Shaping a minibinder against a GNAT family acetyltransferase

A proline sits where a strand gives way to a helix on the surface of this target, an acetyltransferase (GNAT) family protein. Around it lies the site for a 64-residue minibinder, which faces the target with its first and third helices. Nothing here has been made or tested at the bench, so all structures and binding effects are computed predictions.

Target sequence: MFFGVGGETPVSRSDERSESGPQMSTIHESAAVETATKAEEQQVINTLVLAFGSDPMMRWFYPSPNDYMEHFPEFARIYGGKAFERGTAHTLHDFAAAALWLPPGVHPDEDALVALFQDALPEERLAHAFSVMEQLETYHPTEPYWHLPLIGVGPTQQRRGYGSALMEHALETCDREGELAYLESSNPLNISLYVRHGFEILGVIQEGAMPPLIPMVRTPQE

Starting binder: MSEREENLKELYEQIIKFFKKNGRIKSIEKFKEFYEEVISNEDLSAEEALYKLLEYFRKLIKEK

A model of the two together, with the target as the first chain:
């Protein structure tokens, strides 16, 4: 049971798109992607704090900047932090961008996530959070899948192909191992990034005044 | 083509693909008409247009 992914743009560098080949640029950048170690966890979390500060779902859950700064770092550690233990946390260019991936069978600590929301959210938003979590279960693949809980590009580092480079790097493993990839998009501006990397929309989740959350899945590519 | 146009087109194509996979022919026709209204409205930002498309997508899913 997982909560949405936000994070980041960009589709690609629009001023350079008159040619054929932004994919060639991102293939070159994916070679710069490195595994982030446990010792680098705080630097990755800092990048994600910056990247998700304008995420529509995070703004809805934590509209106060103080609440966001207090609670988002712990949310990120609970939701995607097992990536550091599994060697599936990725970054590039001195933490300009980062992605936390969970391999098949690895899941966030749901009890810790529930406790975090119970401590941080008023009852009304808590009810919506639980309703969304329940609906998300219906979209999770039954086959083995890689989950992308968090991907983010620092606000000053956007439109350099870093989101695509992170995606290409991780999806190479999905393709080699014949495994699905799964995410929920919390920012509709990011849907085109995921579509370009082979993700397809499974549905849409929205409760009350929340922004929509878009579950998406990718079949491995040859 | 502008970044706005590309993002809207990609979402549109994904939603049409969803309805095709689910045999929802009337939803395809309705969504195409709505899409044409949204893209022709130059007063909408890219973000506003994307939210309108997603809102209508959810509405059509609920209608079966």
């Amino acid at each position: 049971m997982f909560f949405g992914v936000g994070g980041e743009t960009p589709v690609s560098r629009s001023d350079e798109r008159s040619e054929s080949g932004p994919q060639m640029s991102t293939i070159h950048e994916s070679a710069a992607v490195e595994t982030a170690t446990k010792a680098e966890e705080q630097q990755v979390i800092n990048t994600l704090v910056l990247a998700f500060g304008s995420d529509p779902m995070m703004r809805w859950f934590y509209p106060s900047p103080n609440d966001y700064m207090e609670h988002f770092p712990e949310f990120a550690r609970i939701y995607g932090g097992k990536a550091f233990e599994r060697g599936t946390a990725h970054t590039l260019h001195d933490f300009a961008a980062a992605a936390l991936w969970l391999p098949p069978g690895v899941h966030p600590d749901e009890d810790a996530l529930v406790a975090l929301f119970q401590d941080a959210l008023p009852e009304e938003r808590l009810a919506h959070a639980f309703s969304v979590m329940e609906q998300l279960e219906t979209y999770h693949p039954t086959e083995p899948y890689w989950h992308l809980p968090l991907i983010g590009v620092g606000p000053t580092q956007q439109r350099r192909g870093y989101g695509s480079a992170l995606m290409e790097h991780a999806l190479e493993t999905c393709d080699r191992e014949g495994e699905l990839a799964y995410l929920e998009s919390s920012n509709p501006l990011n849907i085109s990034l995921y579509v370009r990397h082979g993700f397809e929309i499974l549905g849409v989740i929205q409760e009350g005044a929340m922004p929509p959350l878009i579950p998406m899945v990718r079949t491995p590519q040859e | 083509m502008s970044e706005r146009e590309e993002n809207l087109k990609e979402l549109y194509e994904q939603i049409i693909k969803f309805f095709k996979k689910n045999g929802r022919i009337k939803s395809i026709e309705k969504f195409k008409e709505f899409y044409e209204e949204v893209i022709s409205n130059e007063d909408l930002s890219a973000e506003e247009a994307l939210y309108k498309l997603l809102e209508y997508f959810r509405k059509l899913i609920k209608e079966k």

Each candidate is built from and compared with the working design, the best so far. Mutations are always in the binder. Residues numbered above 64 belong to the target, and its lower-numbered residues are marked as such.

1. Problem: Asparagine 7, in the first helix, hydrogen-bonds to the target's Ser192. Is there any binding benefit from mutating asparagine 7 to leucine? Solution: Yes, a predicted benefit, and Leu7 enters the working design. It only grazes Leu189 and Ser192, while the binder's Glu10 takes over hydrogen bonding to the serine. A nonpolar side chain may suit the edge of Leu189, especially when a neighbor can satisfy the serine's hydroxyl.

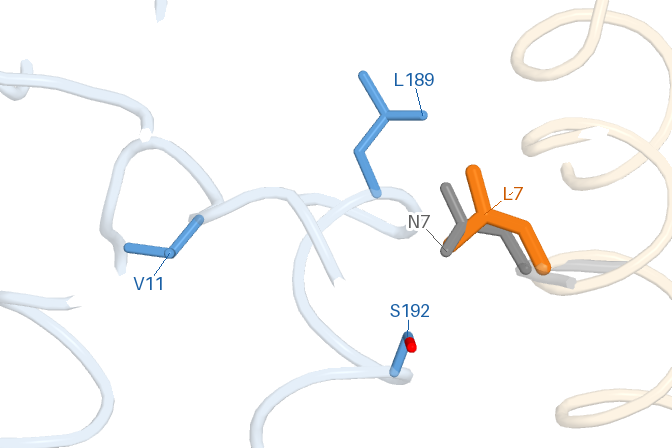
Asparagine 7 to leucine near target Leu189 and Ser192, with the old side chain gray, the new one orange and target residues blue. Throughout, dashed lines are the polar contacts of just the one model drawn; the text follows the consensus of the predictions, so the two can differ.

2. Problem: Arginine 58, in the third helix, rests against Val204 and Gln206 of a target loop and hydrogen-bonds to the Gln206 backbone. Which direction does affinity move with arginine 58 to histidine? Solution: Predicted affinity stays about where it is, and the working design is unchanged. His58 lies against the same residues without the hydrogen bond, which suggests that this bond is dispensable.

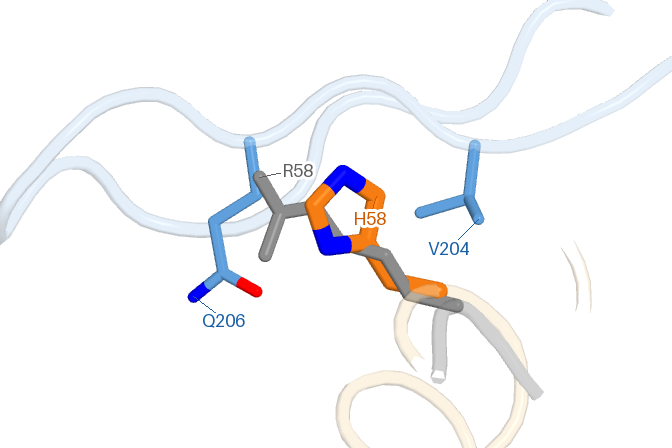
Arginine 58 to histidine beside target Val204 and Gln206.

3. Problem: In the first helix, Glu3 forms a salt bridge with Arg159, and Glu6 brushes the target's Arg13 and Arg17; Arg58 still holds Val204 and Gln206. Would you expect glutamate 3 to serine, glutamate 6 to aspartate and arginine 58 to tyrosine to help the binder engage? Solution: No, together they should hinder engagement, and they are dropped. Tyr58 keeps the old contacts, reaches Ile205 and hydrogen-bonds to Glu207, but Ser3 and Asp6 make no lasting contact. Losing acidic reach toward the arginines may outweigh the tyrosine's additions, though no mutation is isolated.

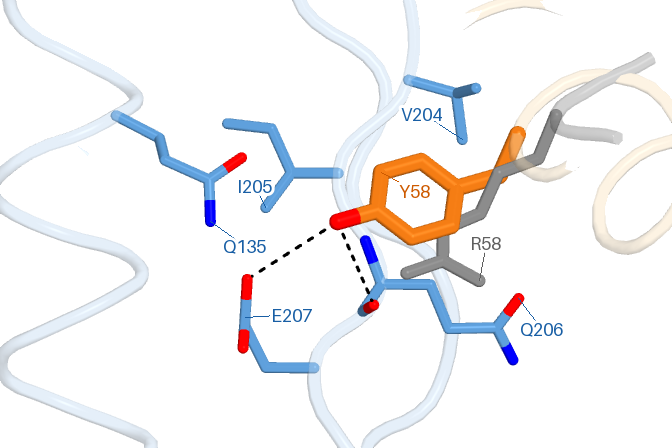
Arginine 58 to tyrosine with target Val204, Ile205, Gln206 and Glu207.

4. Problem: The first helix's Lys17 and Lys21 form salt bridges with Glu200, and the third helix's Tyr51 lies against Pro188 and Pro212. Is there any benefit from lysine 17 to leucine, lysine 21 to alanine and tyrosine 51 to alanine? Solution: None. The set is a large predicted liability and is discarded. The binder no longer has a reliable modelled placement. Removing the charges facing Glu200 and uncovering the prolines are both plausible causes.

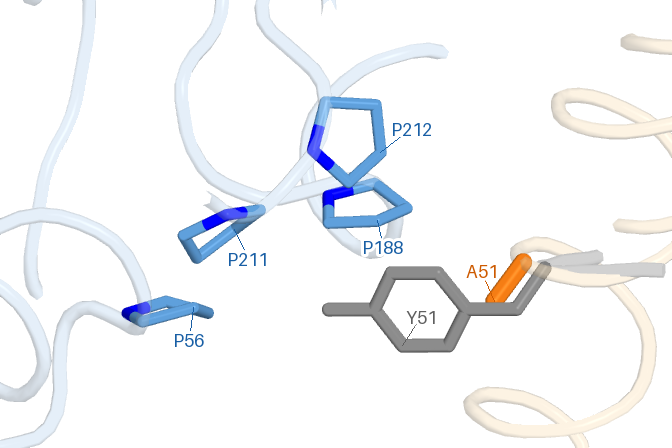
Tyrosine 51 to alanine near target Pro56, Pro188, Pro211 and Pro212.

5. Problem: Glu6 skims the target's Arg13 and Arg17, and Leu54, in the third helix, sits against Ile214. Which way does affinity move with glutamate 6 to aspartate and leucine 54 to phenylalanine? Solution: Sharply downward in the prediction, so neither stays. Asp6 falls out of contact. Phe54 meets Pro188, Ile191, Pro212 and Ile214, while the binder's Leu11 loses Ile191. Despite its wider contacts, the ring may crowd a space suited to leucine, although the aspartate could share the blame.

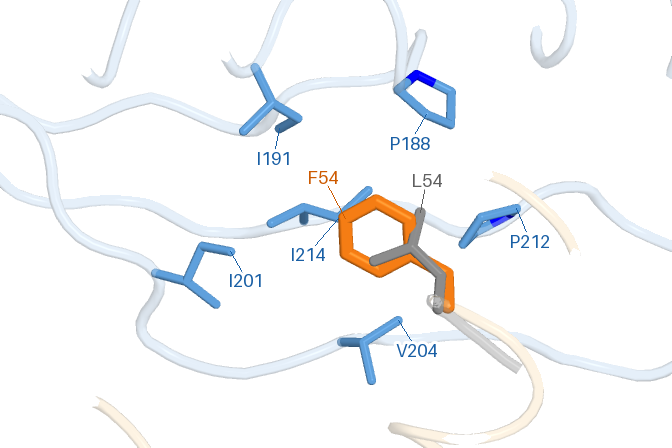
Leucine 54 to phenylalanine among target Pro188, Ile191, Pro212 and Ile214.

6. Problem: Glutamate 55, in the third helix, has no stable contact with the target. Would you expect glutamate 55 to arginine to help? Solution: No, modelled engagement seems unaffected, and the mutation is not kept. Arg55 just reaches Gln206, Arg58 loses its backbone hydrogen bond there, and Leu54 picks up Pro212. Tolerance of a charge reversal suggests a peripheral position.

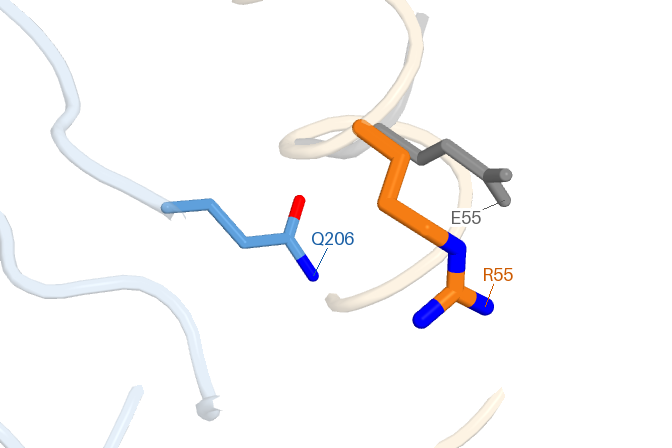
Glutamate 55 to arginine beside target Gln206.

7. Problem: Lysine 9, in the first helix, makes no persistent target contact. Does binding benefit from lysine 9 to leucine? Solution: No benefit and no harm are predicted, so Lys9 remains. The leucine also stays clear of the target, and a hydrophobic group probably offers little when it has nothing to cover.

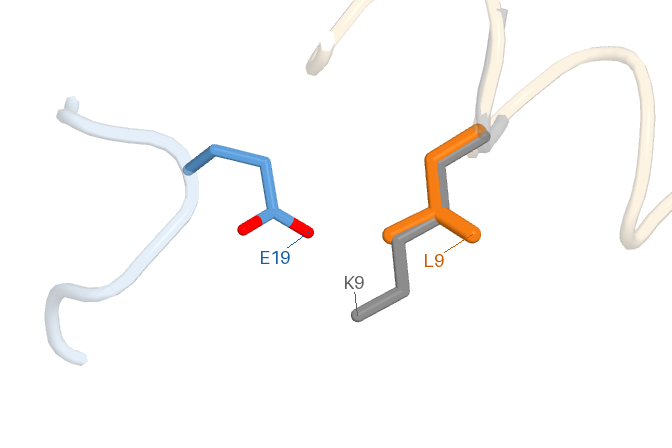
Lysine 9 to leucine, shown with the target's Glu19.

8. Problem: Along the third helix, Glu47 grazes Leu189, Tyr51 covers Pro188 and Pro212, and Arg58 holds Val204 and Gln206. Where does affinity go with glutamate 47 to methionine, tyrosine 51 to methionine and arginine 58 to histidine? Solution: Upward, by prediction, and all three join the working design. Met47 settles against Pro188 and Leu189, Met51 adds the target's Pro56 to the tyrosine's partners, and His58 keeps the packing without the hydrogen bond. Since histidine alone was neutral, the methionines probably supply the gain, their flexible nonpolar chains fitting around the proline rings. Their separate shares are unknown.

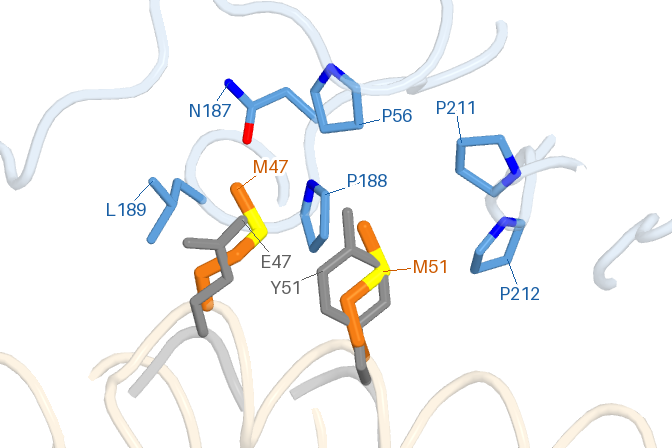
Tyrosine 51 to methionine and glutamate 47 to methionine around target Pro56, Pro188, Leu189 and Pro212.

9. Problem: Leu7 brushes Leu189 and Ser192, the first helix's Phe18 rests on Leu202, and Leu54 now meets Pro188, Ile191, Pro212 and Ile214. Should leucine 7 to arginine, phenylalanine 18 to isoleucine and leucine 54 to phenylalanine help engagement? Solution: No, they should hinder it severely, and they are set aside. No dependable bound arrangement emerges. Phe54 again appears in a heavy loss, consistent with crowding, but a charge at position 7 or reduced coverage of Leu202 could also matter.

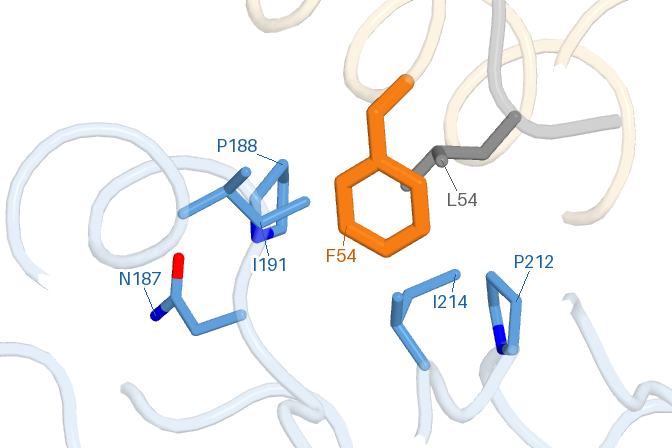
Leucine 54 to phenylalanine with target Pro188, Ile191, Pro212 and Ile214.

10. Problem: Gln14, in the first helix, lies against Val195 and Ile201. In the third, Glu55 now grazes Gln206, and Phe57 spans Ile201, Gly203 and Val204. Is anything gained from glutamine 14 to lysine, glutamate 55 to asparagine and phenylalanine 57 to tryptophan? Solution: Nothing. The combination is a major predicted liability and is not kept. With the binder's position uncertain, new contacts cannot be read. Lysine may bury a charge against nonpolar residues, and tryptophan may be too broad for the phenylalanine's place.

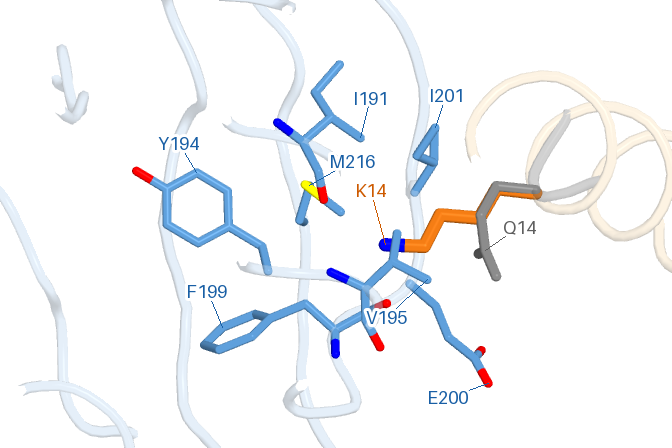
Glutamine 14 to lysine, overlaid on the earlier design's pose, near target Val195, Glu200 and Ile201.

11. Problem: Glu3 now lightly touches the target's Ser12 and Arg159, Gln14 sits on Val195 and Ile201, and Glu55 skims Gln206. Which direction does affinity take with glutamate 3 to glutamine, glutamine 14 to arginine and glutamate 55 to glutamine? Solution: Steeply downward, as computed, so the working design stands. No convincing complex forms in the model. The other positions make only marginal contacts, so suspicion falls on Arg14, again a long, charged side chain in a largely nonpolar spot.

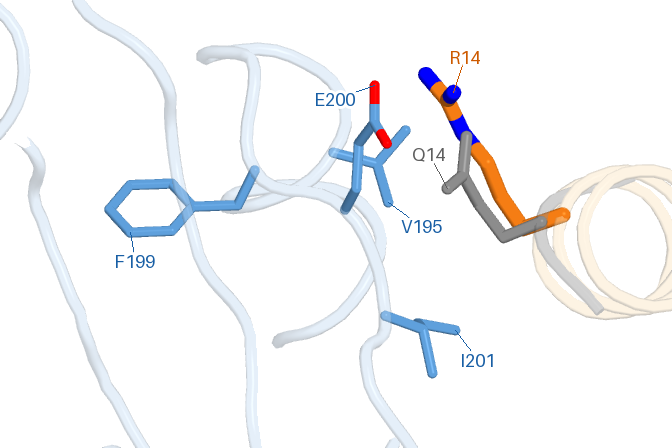
Glutamine 14 to arginine near target Val195, Phe199, Glu200 and Ile201.

12. Problem: Lysine 17 pairs with the target's Glu200. Would you expect lysine 17 to arginine to improve engagement? Solution: No, predicted engagement is essentially the same, and lysine stays. Arg17 forms the same salt bridge, so either positive group appears to serve.

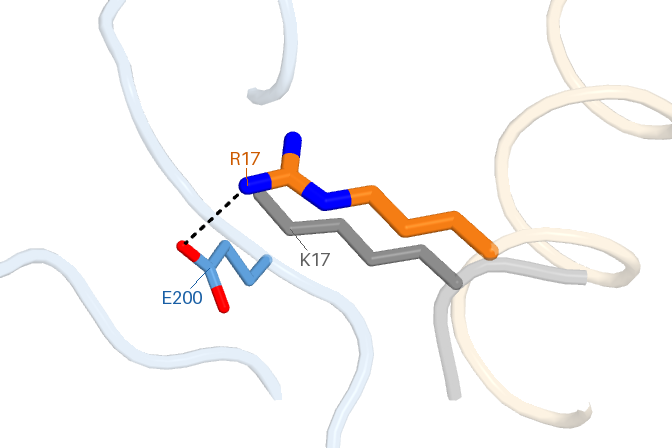
Lysine 17 to arginine facing target Glu200.

13. Problem: Leu50, in the third helix, nestles against Pro188 and Leu189, while Glu55 just reaches Gln206. Is there any benefit from leucine 50 to isoleucine and glutamate 55 to alanine? Solution: None. The pair is a predicted liability and is dropped. Ile50 keeps Pro188 but loses Leu189, the binder's Leu11 loses Ile191, and Ala55 still grazes Gln206. Isoleucine branches closer to the backbone and probably fits less well, though its effect is not separated from the alanine's.

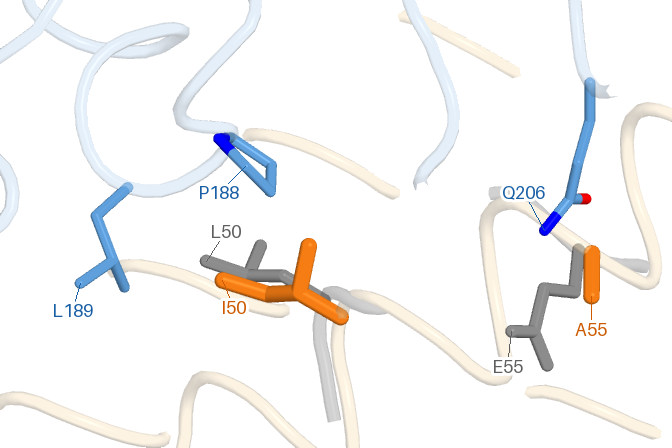
Leucine 50 to isoleucine and glutamate 55 to alanine with target Pro188, Leu189 and Gln206.

14. Problem: Met47 covers Pro188 and Leu189, Phe57 lies across Ile201, Gly203 and Val204, and His58 meets Val204 and Gln206. How does affinity move with methionine 47 to tryptophan, phenylalanine 57 to asparagine and histidine 58 to methionine? Solution: Far downward in the prediction, and none is retained. The model finds no trustworthy placement. Asparagine likely sacrifices the ring's nonpolar coverage, and rigid tryptophan may not fit where methionine does, but the cause is unresolved.

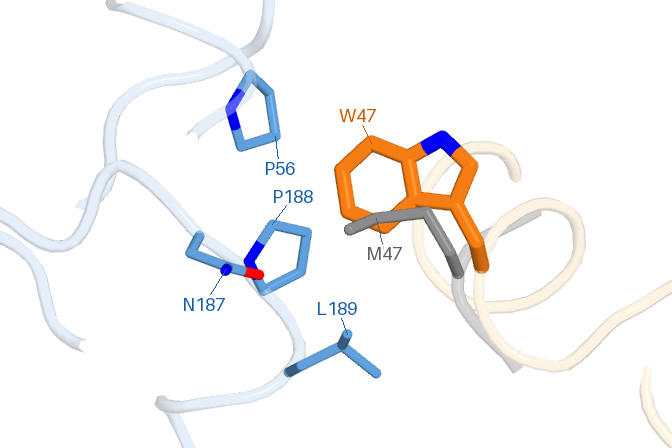
Methionine 47 to tryptophan, overlaid on the earlier design's pose, near target Pro56, Pro188 and Leu189.

15. Problem: Glu10, in the first helix, leans on Ser192 and forms a salt bridge with Arg196; Asp43, in a loop, has no lasting target contact. Would you expect glutamate 10 to isoleucine and aspartate 43 to glutamate to help? Solution: Yes, they should help, and both enter the working design. Ile10 gives up the salt bridge but packs against Ser192 and Val195, and the binder's Gln14 regains a hydrogen bond to the Ile201 backbone. Glu43 stays out of contact, so the likelier source, though not isolated, is nonpolar packing replacing an ion pair.

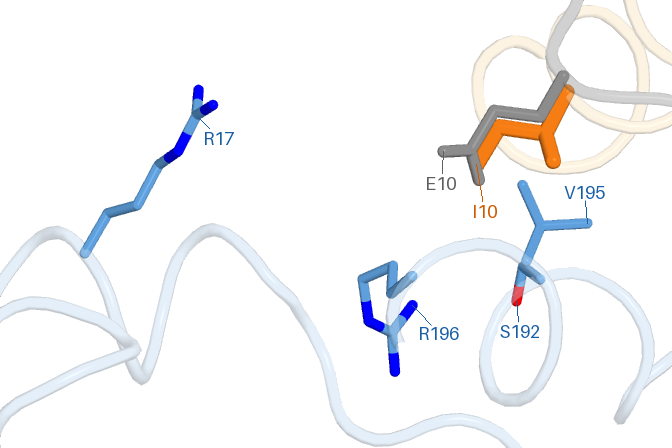
Glutamate 10 to isoleucine beside target Ser192, Val195 and Arg196.

16. Problem: Gln14 rests on Val195 and Ile201, hydrogen-bonding to the latter's backbone. Met51 covers the target's Pro56, Pro188 and Pro212, and Leu54 meets Pro188, Pro212 and Ile214. Does binding benefit from glutamine 14 to phenylalanine, methionine 51 to isoleucine and leucine 54 to tyrosine? Solution: No, they are a severe predicted liability and are discarded. The bound arrangement becomes uncertain. Phenylalanine cannot make glutamine's hydrogen bond, isoleucine lacks methionine's reach, and tyrosine may crowd position 54; any of these could contribute.

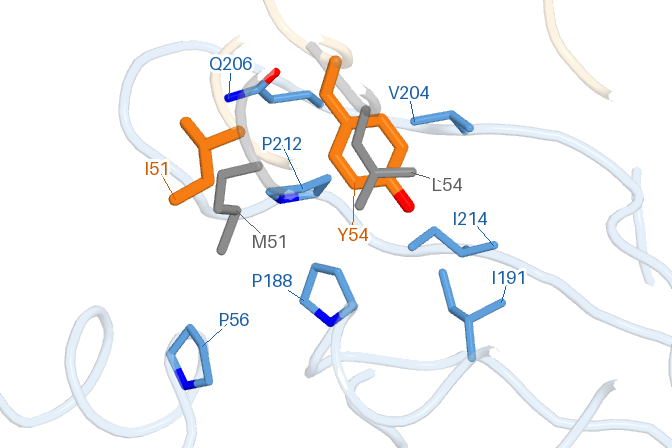
Leucine 54 to tyrosine and methionine 51 to isoleucine near target Pro56, Pro188, Pro212 and Ile214.

The best design overall is candidate 15, which carries Leu7, Ile10, Glu43, Met47, Met51 and His58. It is predicted to bind far better than the starting design, with a confidently modelled interface.

Final binder: MSEREELLKILYEQIIKFFKKNGRIKSIEKFKEFYEEVISNEELSAMEALMKLLEYFHKLIKEK

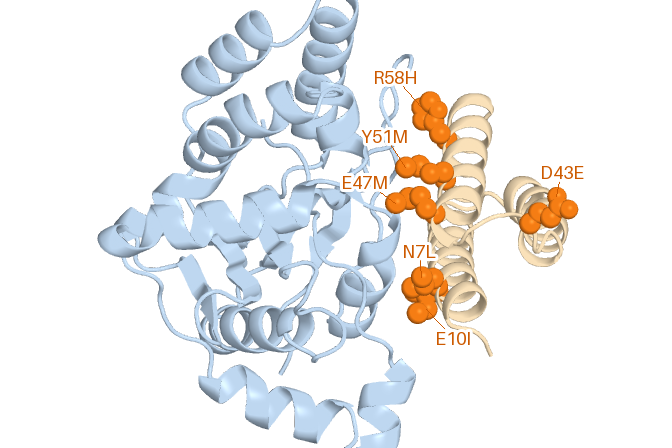
The whole final complex, with the target pale blue, the binder pale orange and side chains that differ from the start as orange spheres.

What does this target want from a binder? The predictions favor well-fitted nonpolar side chains around its Pro188, Leu189 and Pro212: methionines at binder positions 47 and 51, and leucines at 50 and 54. Farther along, Phe57 covers Ile201, Gly203 and Val204, while position 58 accepts histidine or arginine.

On the first helix, they favor leucine at 7, isoleucine at 10 against Val195, Leu11 against Ile191 and Phe18 against Leu202. Position 14 appears to need a neutral side chain that both packs and hydrogen-bonds to the Ile201 backbone, as glutamine does. Positive charges at 17 and 21 complement Glu200, and glutamates at 3 and 6 face the target's Arg159 and Arg13.

The predictions argue against aromatic rings at 54, charge or bulk at 14, isoleucine at 50, replacing Phe57 and stripping away the partners of Glu200. These warnings all come from combined mutations, so each is an inference. The single mutations at positions 9 and 55, which make little or no target contact, bring no predicted gain.